# Mutating a nanobody against a bacterial ester cyclase

The target is a bacterial ester cyclase: MDHAATVRRLYDLLSAGDVDRFGELLADDFVEHEETPGLAPTKEGVKAFFRMYLAAFPDLRMEPEDVLVSGDKAVARVRATGTHQGEFMGIPATGRSVDVQLIDIFRFGDGLVREHWGVIDALAMMQQLGVVPEGPPA

The starting nanobody, numbered sequentially along its chain, is: QVKLEESGGGLVQAGGSLRLSCAASGRTDRIFLMGWFRQTPGKERELVAAIMLDNGYTHYADSVKGRFTISRDNAKSTVYLQMNSLKPEDTAVYYCAAMGSHRAFAYWGPGTQVTVSS

Modelled complex:
């Protein structure tokens, strides 16, 4: 099984808005380690998260810029873009665009993703949405 | 994994002041941004103020600039909202929120009522 190809397909499916096919690449006992309060750390929880994300950012694009594979794990450096057009995590639509970096780590078993860890440049996202200043005044 | 709890709400006359507190517990070492939102019946929740925990940079909604001050005590994992010159329009449930490296505001408190009477 080509883990890098599976990783790239995950992001292609999310960018296409196809959360159901995205979920087919996850094992039934999938565990999400990136906590989101109110959502279970399961396959269904991750699918629910991305449905919310796509509702808030209908033009979401997730583009892996680098994918590294070692044993049963893959690491992706990902560029995520979108326009904030709906409520997201309590923040009403701002109309602003986001362009941020993520690092995702996947563990594979039997050709499916079984675990995920992830981080996002959340400071950049909040600055781009206008919630936090982009730095010291000039 | 992070729990937020607001306190300090209550009833106050217009022109008065209140100070809200939000204590964070659990894995607070991964939180870098905290803020206050408020919601009135029939309206969407709105951002009031936010503070970067590392450097203290702040952001305020236009409707509260000059009247409200957000501050932090990192040793106590606590954020404060000093609300001065209160108006009846400030009446709302005030929610503390926090953001870690993973998601936008992922952690929310249960809310505390602020009521401003004339």
């Amino acid at each position: 099984m080509d883990h890098a190809a599976t990783v790239r397909r995950l992001y292609d499916l999310l960018s296409a808005g196809d959360v159901d096919r995205f979920g087919e690449l996850l094992a039934d006992d999938f565990v999400e380690h990136e906590e989101t309060p109110g959502l279970a750390p399961t396959k269904e929880g991750v699918k629910a998260f991305f449905r919310m994300y796509l509702a808030a950012f209908p033009d979401l694009r997730m583009e892996p810029e680098d994918v590294l594979v070692s044993g049963d794990k893959a690491v992706a450096r990902v560029r995520a873009t979108g326009t904030h057009q709906g409520e997201f995590m309590g923040i009403p639509a701002t109309g602003r665009s986001v362009d941020v970096q993520l690092i995702d780590i996947f563990r594979f078993g039997d050709g499916l993703v079984r675990e995920h860890w992830g981080v996002i440049d959340a400071l950049a996202m909040m600055q781009q949405l206008g919630v936090v200043p982009e730095g010291p005044p000039a | 994994q992070v729990k937020l709890e607001e306190s300090g709400g209550g009833l106050v006359q217009a022109g008065g002041s209140l100070r809200l507190s939000c204590a964070a517990s659990g894995r607070t070492d991964r939180i870098f941004l905290m803020g206050w939102f408020r919601q009135t019946p029939g309206k969407e929740r709105e951002l009031v103020a936010a503070i970067m925990l590392d450097n203290g940079y702040t952001h305020y909604a236009d409707s509260v600039k000059g009247r409200f001050t957000i501050s932090r005590d990192n040793a106590k994992s606590t954020v404060y909202l000093q609300m001065n010159s209160l108006k009846p329009e400030d009446t709302a449930v005030y929610y503390c929120a926090a953001m870690g490296s993973h998601r936008a505001f992922a952690y929310w408190g249960p809310g505390t009522q602020v009521t401003v009477s004339s």

All structures here are computed models, and the binding outcomes drawn from them are predictions, not measurements.

## Mutant 1: arginine 103 to histidine

Arg103 lies in CDR3, the nanobody's third binding loop, and has no assignable contacts because the starting design cannot be placed reliably on the target. With histidine, predicted affinity is about the same. The smaller, mostly neutral ring leaves the placement uncertain, and the starting design remains the parent, the best design so far.

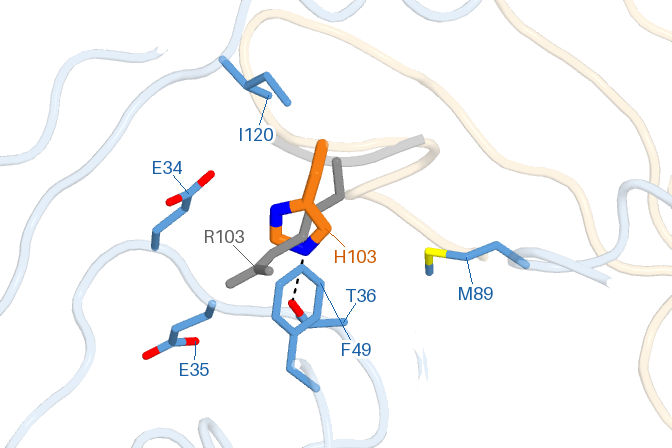
Arginine 103 to histidine, with the old side chain gray, the new one orange and target residues, including Glu34, Thr36 and Ile120, blue. Here and below, any dashes link polar atoms that lie close in one sampled model; some don't hold up in repeat predictions, and the text doesn't count them.

## Mutant 2: glycine 100 to histidine

This mutation adds a side chain at CDR3 residue Gly100, which has no established partner. The modelled interaction is essentially unchanged and still lacks a definite geometry, so glycine stays.

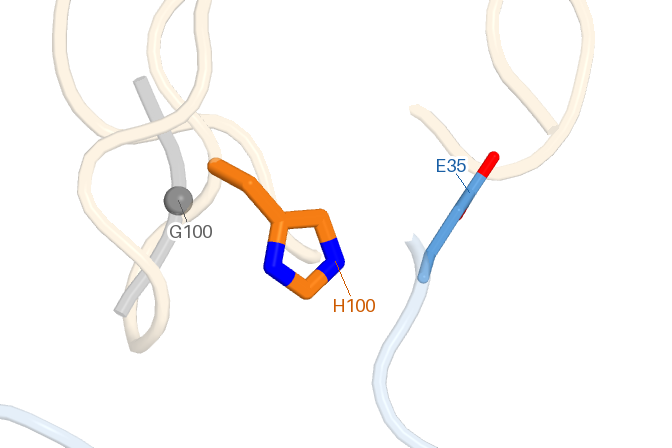
Glycine 100 to histidine, shown with target Glu35.

## Mutant 3: arginine 103 to tryptophan and tyrosine 107 to arginine

These mutations move a positive charge along CDR3 and put a large aromatic ring in its former place. Neither original residue has defined contacts. The mutant is predicted to bind no better or worse, its position remains unresolved, and both mutations are dropped.

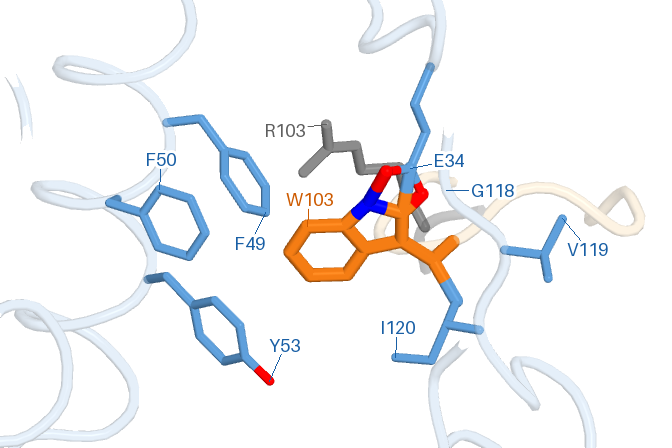
Arginine 103 to tryptophan, with target residues including Phe49, Phe50, Tyr53 and Ile120.

## Mutant 4: alanine 104 to tyrosine

The small Ala104 of CDR3, also without known partners, gives way to a bulky phenol. Predicted affinity holds level. The added surface produces no dependable binding mode, and the parent is retained.

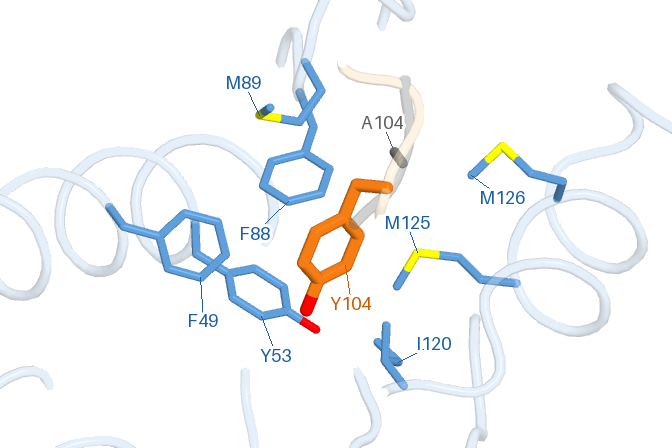
Alanine 104 to tyrosine, with target residues including Phe88, Met89 and Met125.

## Mutant 5: arginine 103 to glutamine

Glutamine keeps position 103 polar but removes the charge of the still unplaced arginine. The modelled interaction hardly changes. Neutralizing this residue is apparently not enough to seat the nanobody, and the mutation is set aside.

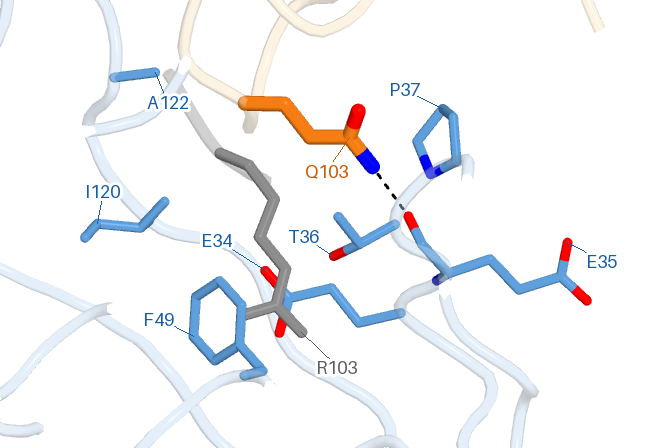
Arginine 103 to glutamine, with target residues including Glu34, Glu35, Thr36 and Pro37.

## Mutant 6: phenylalanine 105 to valine

Phe105, a large CDR3 residue with no defined contacts, becomes a compact, branched one. Predicted affinity rises. The nanobody now takes a definite position, with Val105 against target Pro37 and Met89. Valine plausibly fits between these nonpolar loop residues where a phenyl ring is too bulky. This mutant becomes the parent.

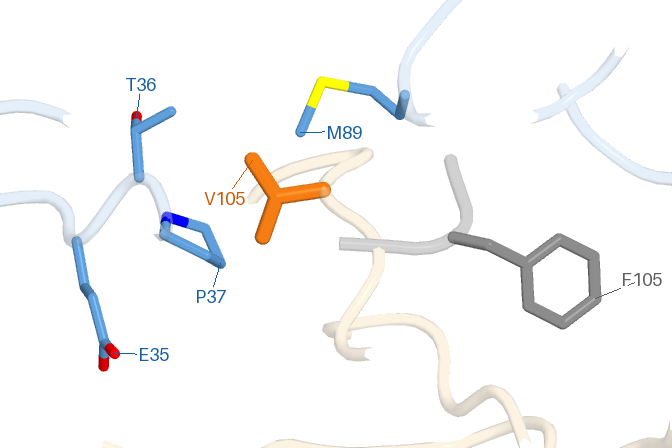
Phenylalanine 105 to valine near target Pro37 and Met89, with the old binder superimposed on the new pose.

## Mutant 7: alanine 50 to threonine

In the parent, Ala50 of CDR2 only grazes target Val131. With threonine, the nanobody is predicted to bind about as well. Thr50 forms a hydrogen bond to the Val131 backbone, while binder Arg103 loses its bond to target Thr36. Gain and loss may cancel, and the parent stands.

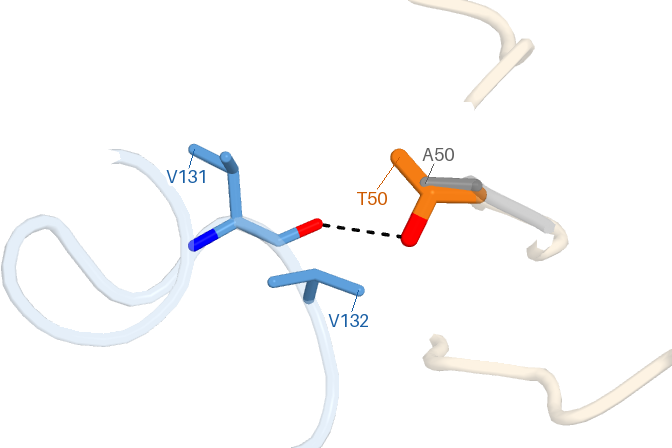
Alanine 50 to threonine, beside target Val131 and Val132.

## Mutant 8: alanine 50 to leucine and tyrosine 107 to leucine

Leucine replaces both Ala50, at the edge of target Val131, and Tyr107, which rests on target Glu35 and Pro37. The modelled interaction gets much weaker, and the complex loses its defined arrangement. Crowding at position 50 or loss of the flat ring at 107 could be responsible. Neither mutation is kept.

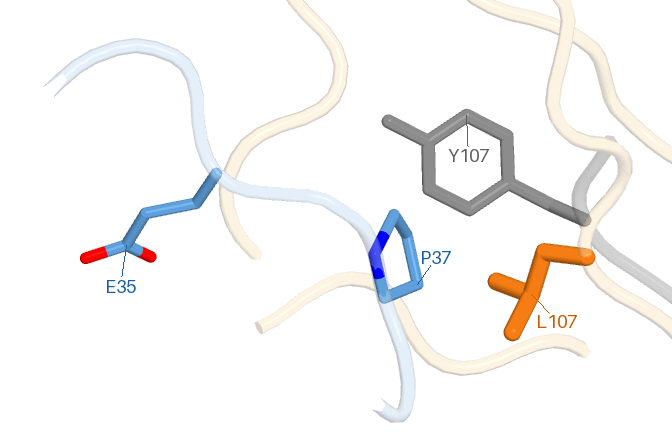
Tyrosine 107 to leucine, beside target Glu35 and Pro37.

## Mutant 9: arginine 103 to glutamate and tyrosine 107 to glutamine

Binder Arg103 forms a salt bridge with target Glu32, lies against Glu34, and hydrogen bonds to the Glu34 backbone and to Thr36. Binder Tyr107 covers target Glu35 and Pro37. When they become glutamate and glutamine, predicted affinity falls sharply and no reliable placement survives. The acidic target surface may repel the new negative charge, although the missing tyrosine could matter as much. The pair is discarded.

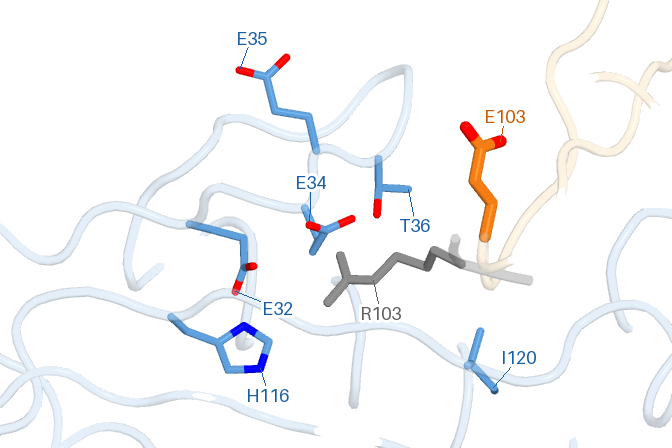
Arginine 103 to glutamate, with target residues including Glu32, Glu34, Glu35 and Thr36.

## Mutant 10: alanine 106 to serine

Ala106 of CDR3 sits against target Met89. Adding a hydroxyl leaves predicted affinity about where it was. Ser106 keeps that contact and hydrogen bonds to the Met89 backbone, and binder Met52 now meets target Val132. The new bond may only repay the cost of taking the hydroxyl out of water, and alanine stays.

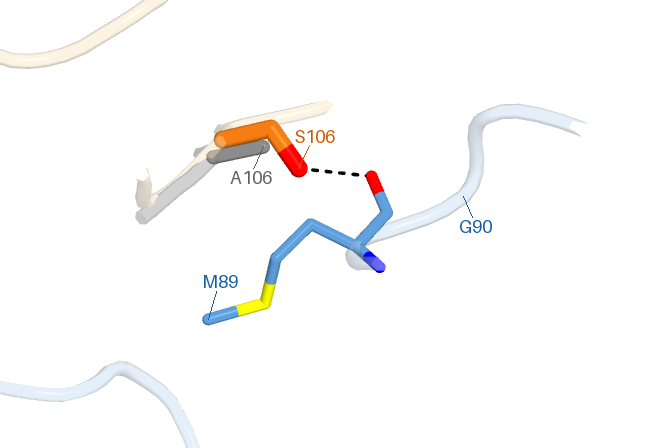
Alanine 106 to serine, beside target Met89 and Gly90.

## Mutant 11: alanine 104 to glutamine

Binder Ala104 lightly brushes target Phe88, Met89, Ile120, Ala122 and Met125. The glutamine mutant is predicted to bind worse and is dropped. Its placement is too uncertain to assign contacts, but a long polar side chain probably suits this nonpolar hollow poorly. Tyrosine may have seemed harmless here only because that earlier parent had no settled interface to disrupt.

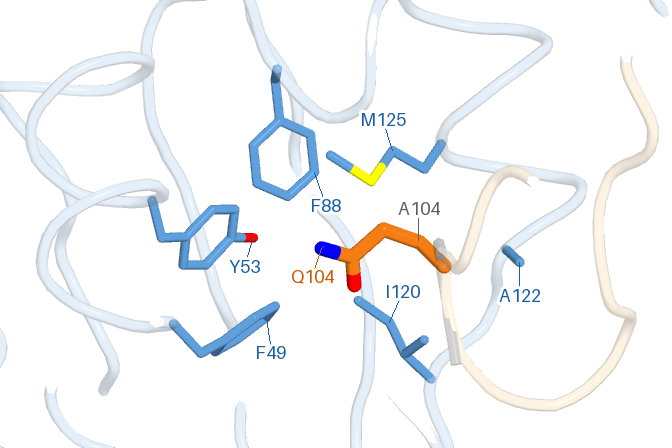
Alanine 104 to glutamine, with target residues including Phe88, Ile120, Ala122 and Met125.

## Mutant 12: alanine 106 to methionine

A long, flexible side chain replaces the Ala106 methyl that touches target Met89. The modelled interaction is about as strong as before. Met106 reaches target Ile91 as well as Met89, suggesting that there is room here but little reward for filling it. The parent is unchanged.

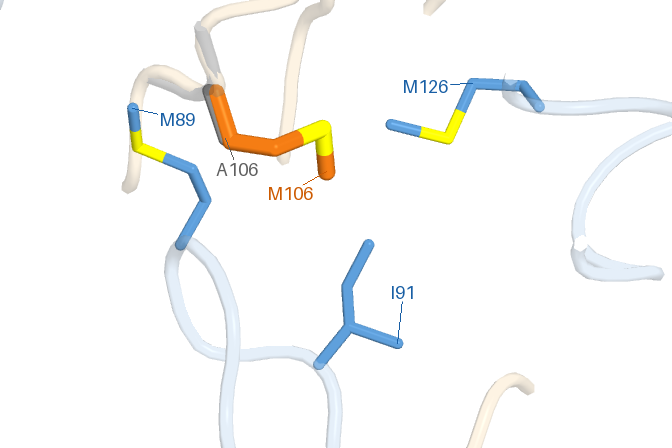
Alanine 106 to methionine, with target Met89, Ile91 and Met126.

## Mutant 13: alanine 50 to threonine and arginine 103 to serine

Binder Ala50 skims target Val131, while Arg103 makes its polar contacts with target Glu32, Glu34 and Thr36. With threonine and serine in their places, the modelled interaction gets stronger. Thr50 hydrogen bonds to the Val131 backbone, Ser103 just reaches target Ile120 and Ala122, and binder Ala104 settles onto target Phe88.

Since threonine alone made little difference, serine appears to contribute, either by itself or in combination with it. A short residue may let CDR3 sit closer to the nonpolar surface, outweighing the lost salt bridge. Both mutations pass into the new parent.

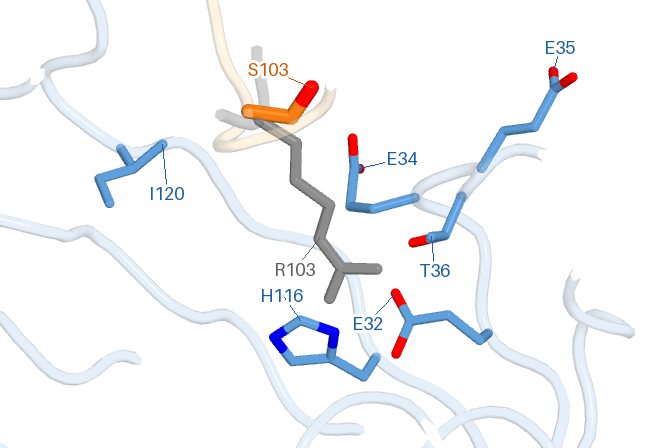
Arginine 103 to serine, with target residues including Glu32, Glu34, Thr36 and Ile120.

## Mutant 14: leucine 33 to tryptophan

Leu33 of CDR1 contacts target Val132. On changing it to tryptophan, predicted affinity rises greatly. Trp33 spans target Met126, Val131 and Val132, and its broad ring probably buries more of this hydrophobic patch, where a helix leads into a loop. Other contacts shift too: framework Phe37 and Leu47 engage target Pro92 and Val131, respectively, while binder Arg45 and His59 release target Pro92 and Pro133. This mutant is now the parent.

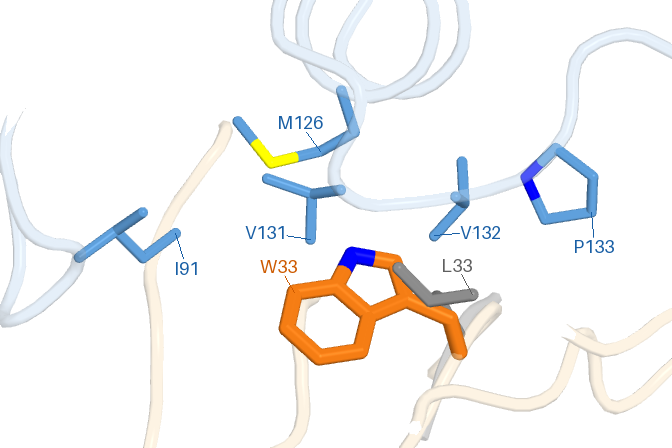
Leucine 33 to tryptophan, with target residues including Met126, Val131 and Val132.

## Mutant 15: methionine 99 to asparagine and alanine 106 to serine

In CDR3, Met99 lies against target Met126 and Ala106 against target Met89. With both made polar, the nanobody is predicted to bind worse. Asn99 finds no lasting partner, and Ser106 moves to target Pro37. Among other rearrangements, binder Phe32 leaves target Ala122, and binder His102 loses its backbone hydrogen bond with target Ile120. Lost hydrophobic contact is a plausible cause, but this mutant alone cannot separate the two mutations. Neither is retained.

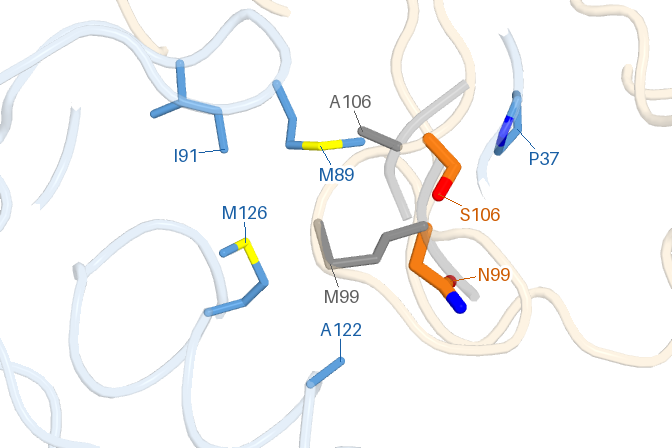
Methionine 99 to asparagine and alanine 106 to serine, with target residues including Pro37, Met89 and Met126.

## Mutant 16: methionine 99 to asparagine

Here only binder Met99, the partner of target Met126, changes. Predicted affinity falls steeply. Asn99 again makes no consistent contact, binder Phe32 loses target Ala122, and binder Trp33 and Leu47 both lose target Val131. New contacts from binder Phe37, Thr50 and His102 do not compensate. Methionine seems to support the surrounding hydrophobic cluster, and it stays. The contacts do not clearly explain why the loss is milder alongside Ser106.

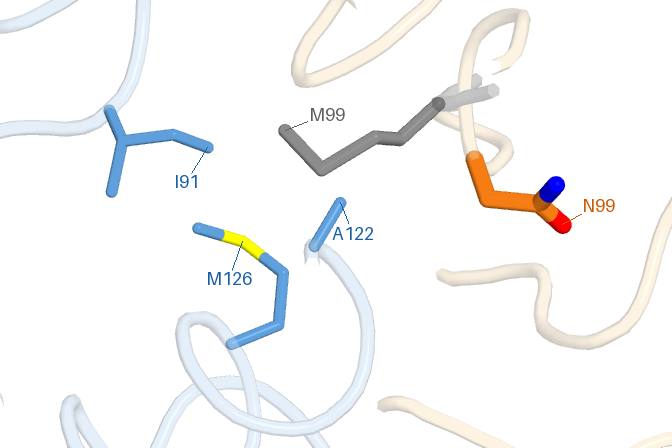
Methionine 99 to asparagine, with target Ile91, Ala122 and Met126.

## Mutant 17: alanine 106 to serine

Binder Ala106, still against target Met89, becomes serine in the current parent. The mutant is predicted to bind about equally well. Ser106 again preserves the contact and adds a hydrogen bond to the Met89 backbone, perhaps merely replacing one to water. It is not carried forward.

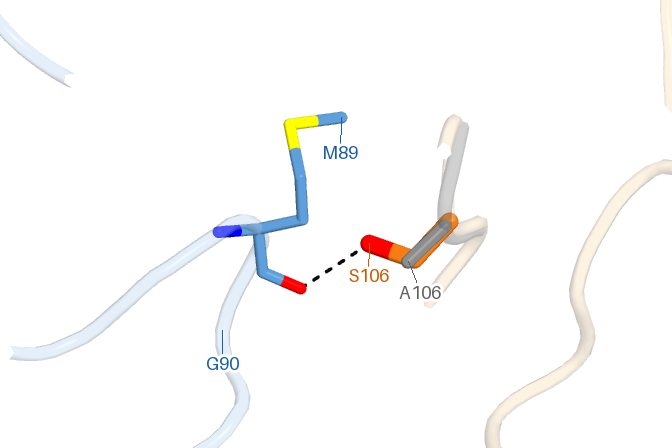
Alanine 106 to serine, shown with target Met89 and Gly90.

## Mutant 18: phenylalanine 32 to leucine and alanine 106 to serine

Phe32 of CDR1 lies across Ala122, Leu123 and Met126 on a target helix, and binder Ala106 touches target Met89. With leucine and serine substituted, the modelled interaction gets weaker. Leu32 reaches only Leu123, and Ser106 bonds to the Met89 backbone without packing against that residue. Binder Phe37 and Trp108 gain target Ile91, and binder Val105 gains target Thr36, without making up the loss. Because serine alone was neutral, reduced coverage of the helix is the likelier cause. The parent is kept.

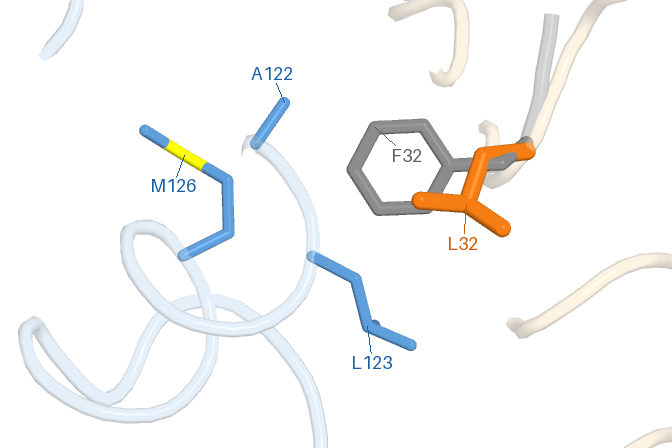
Phenylalanine 32 to leucine, beside target Ala122, Leu123 and Met126.

## The resulting nanobody

The best design overall is mutant 14, which is predicted to bind far better than the start. It combines leucine 33 to tryptophan, alanine 50 to threonine, arginine 103 to serine and phenylalanine 105 to valine.

Its sequence is: QVKLEESGGGLVQAGGSLRLSCAASGRTDRIFWMGWFRQTPGKERELVATIMLDNGYTHYADSVKGRFTISRDNAKSTVYLQMNSLKPEDTAVYYCAAMGSHSAVAYWGPGTQVTVSS

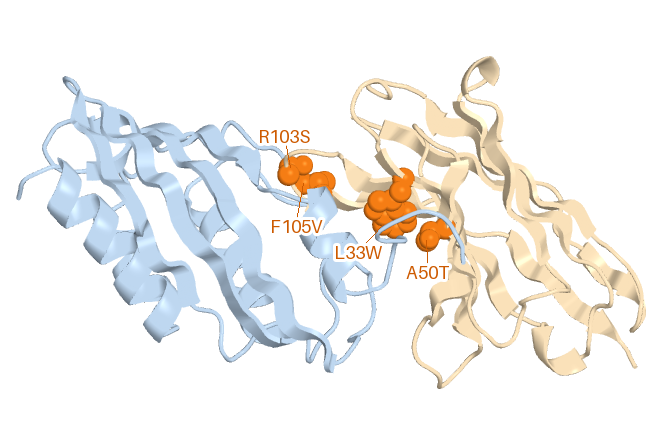
The whole final complex, with the target pale blue, the binder pale orange and side chains that differ from the start as orange spheres.

## What this target wants from a binder

The predictions favor broad hydrophobic coverage of target Ala122, Leu123 and Met126 and the adjoining loop at Val131 and Val132. Aromatic residues at binder positions 32 and 33 and methionine at 99 supply it. In CDR3, they favor compact residues: valine at 105 against target Pro37 and Met89, alanine at 104, and serine at 103, the last tested only together with Thr50 in CDR2.

The modelled hydrogen bonds run to the target's backbone, from binder Thr50 to Val131, His59 to Gly130, Trp108 to Met89, and the His102 backbone to Ile120. Around them, binder Met52 and Tyr57 cover the target's proline-rich tail, framework Phe37 and Leu47 meet target Pro92 and Val131, and binder Tyr107 rests on target Pro37, although these packing residues were not tested singly.

The predictions argue against a polar amide at 99 or 104 and, probably, a smaller side chain at 32. Leucine at 50, glutamate at 103 and replacing Tyr107 also call for caution, though that evidence comes from paired mutations. Position 106 accepts alanine, serine or methionine, and an extra contact or hydrogen bond there brings no clear rise in predicted affinity.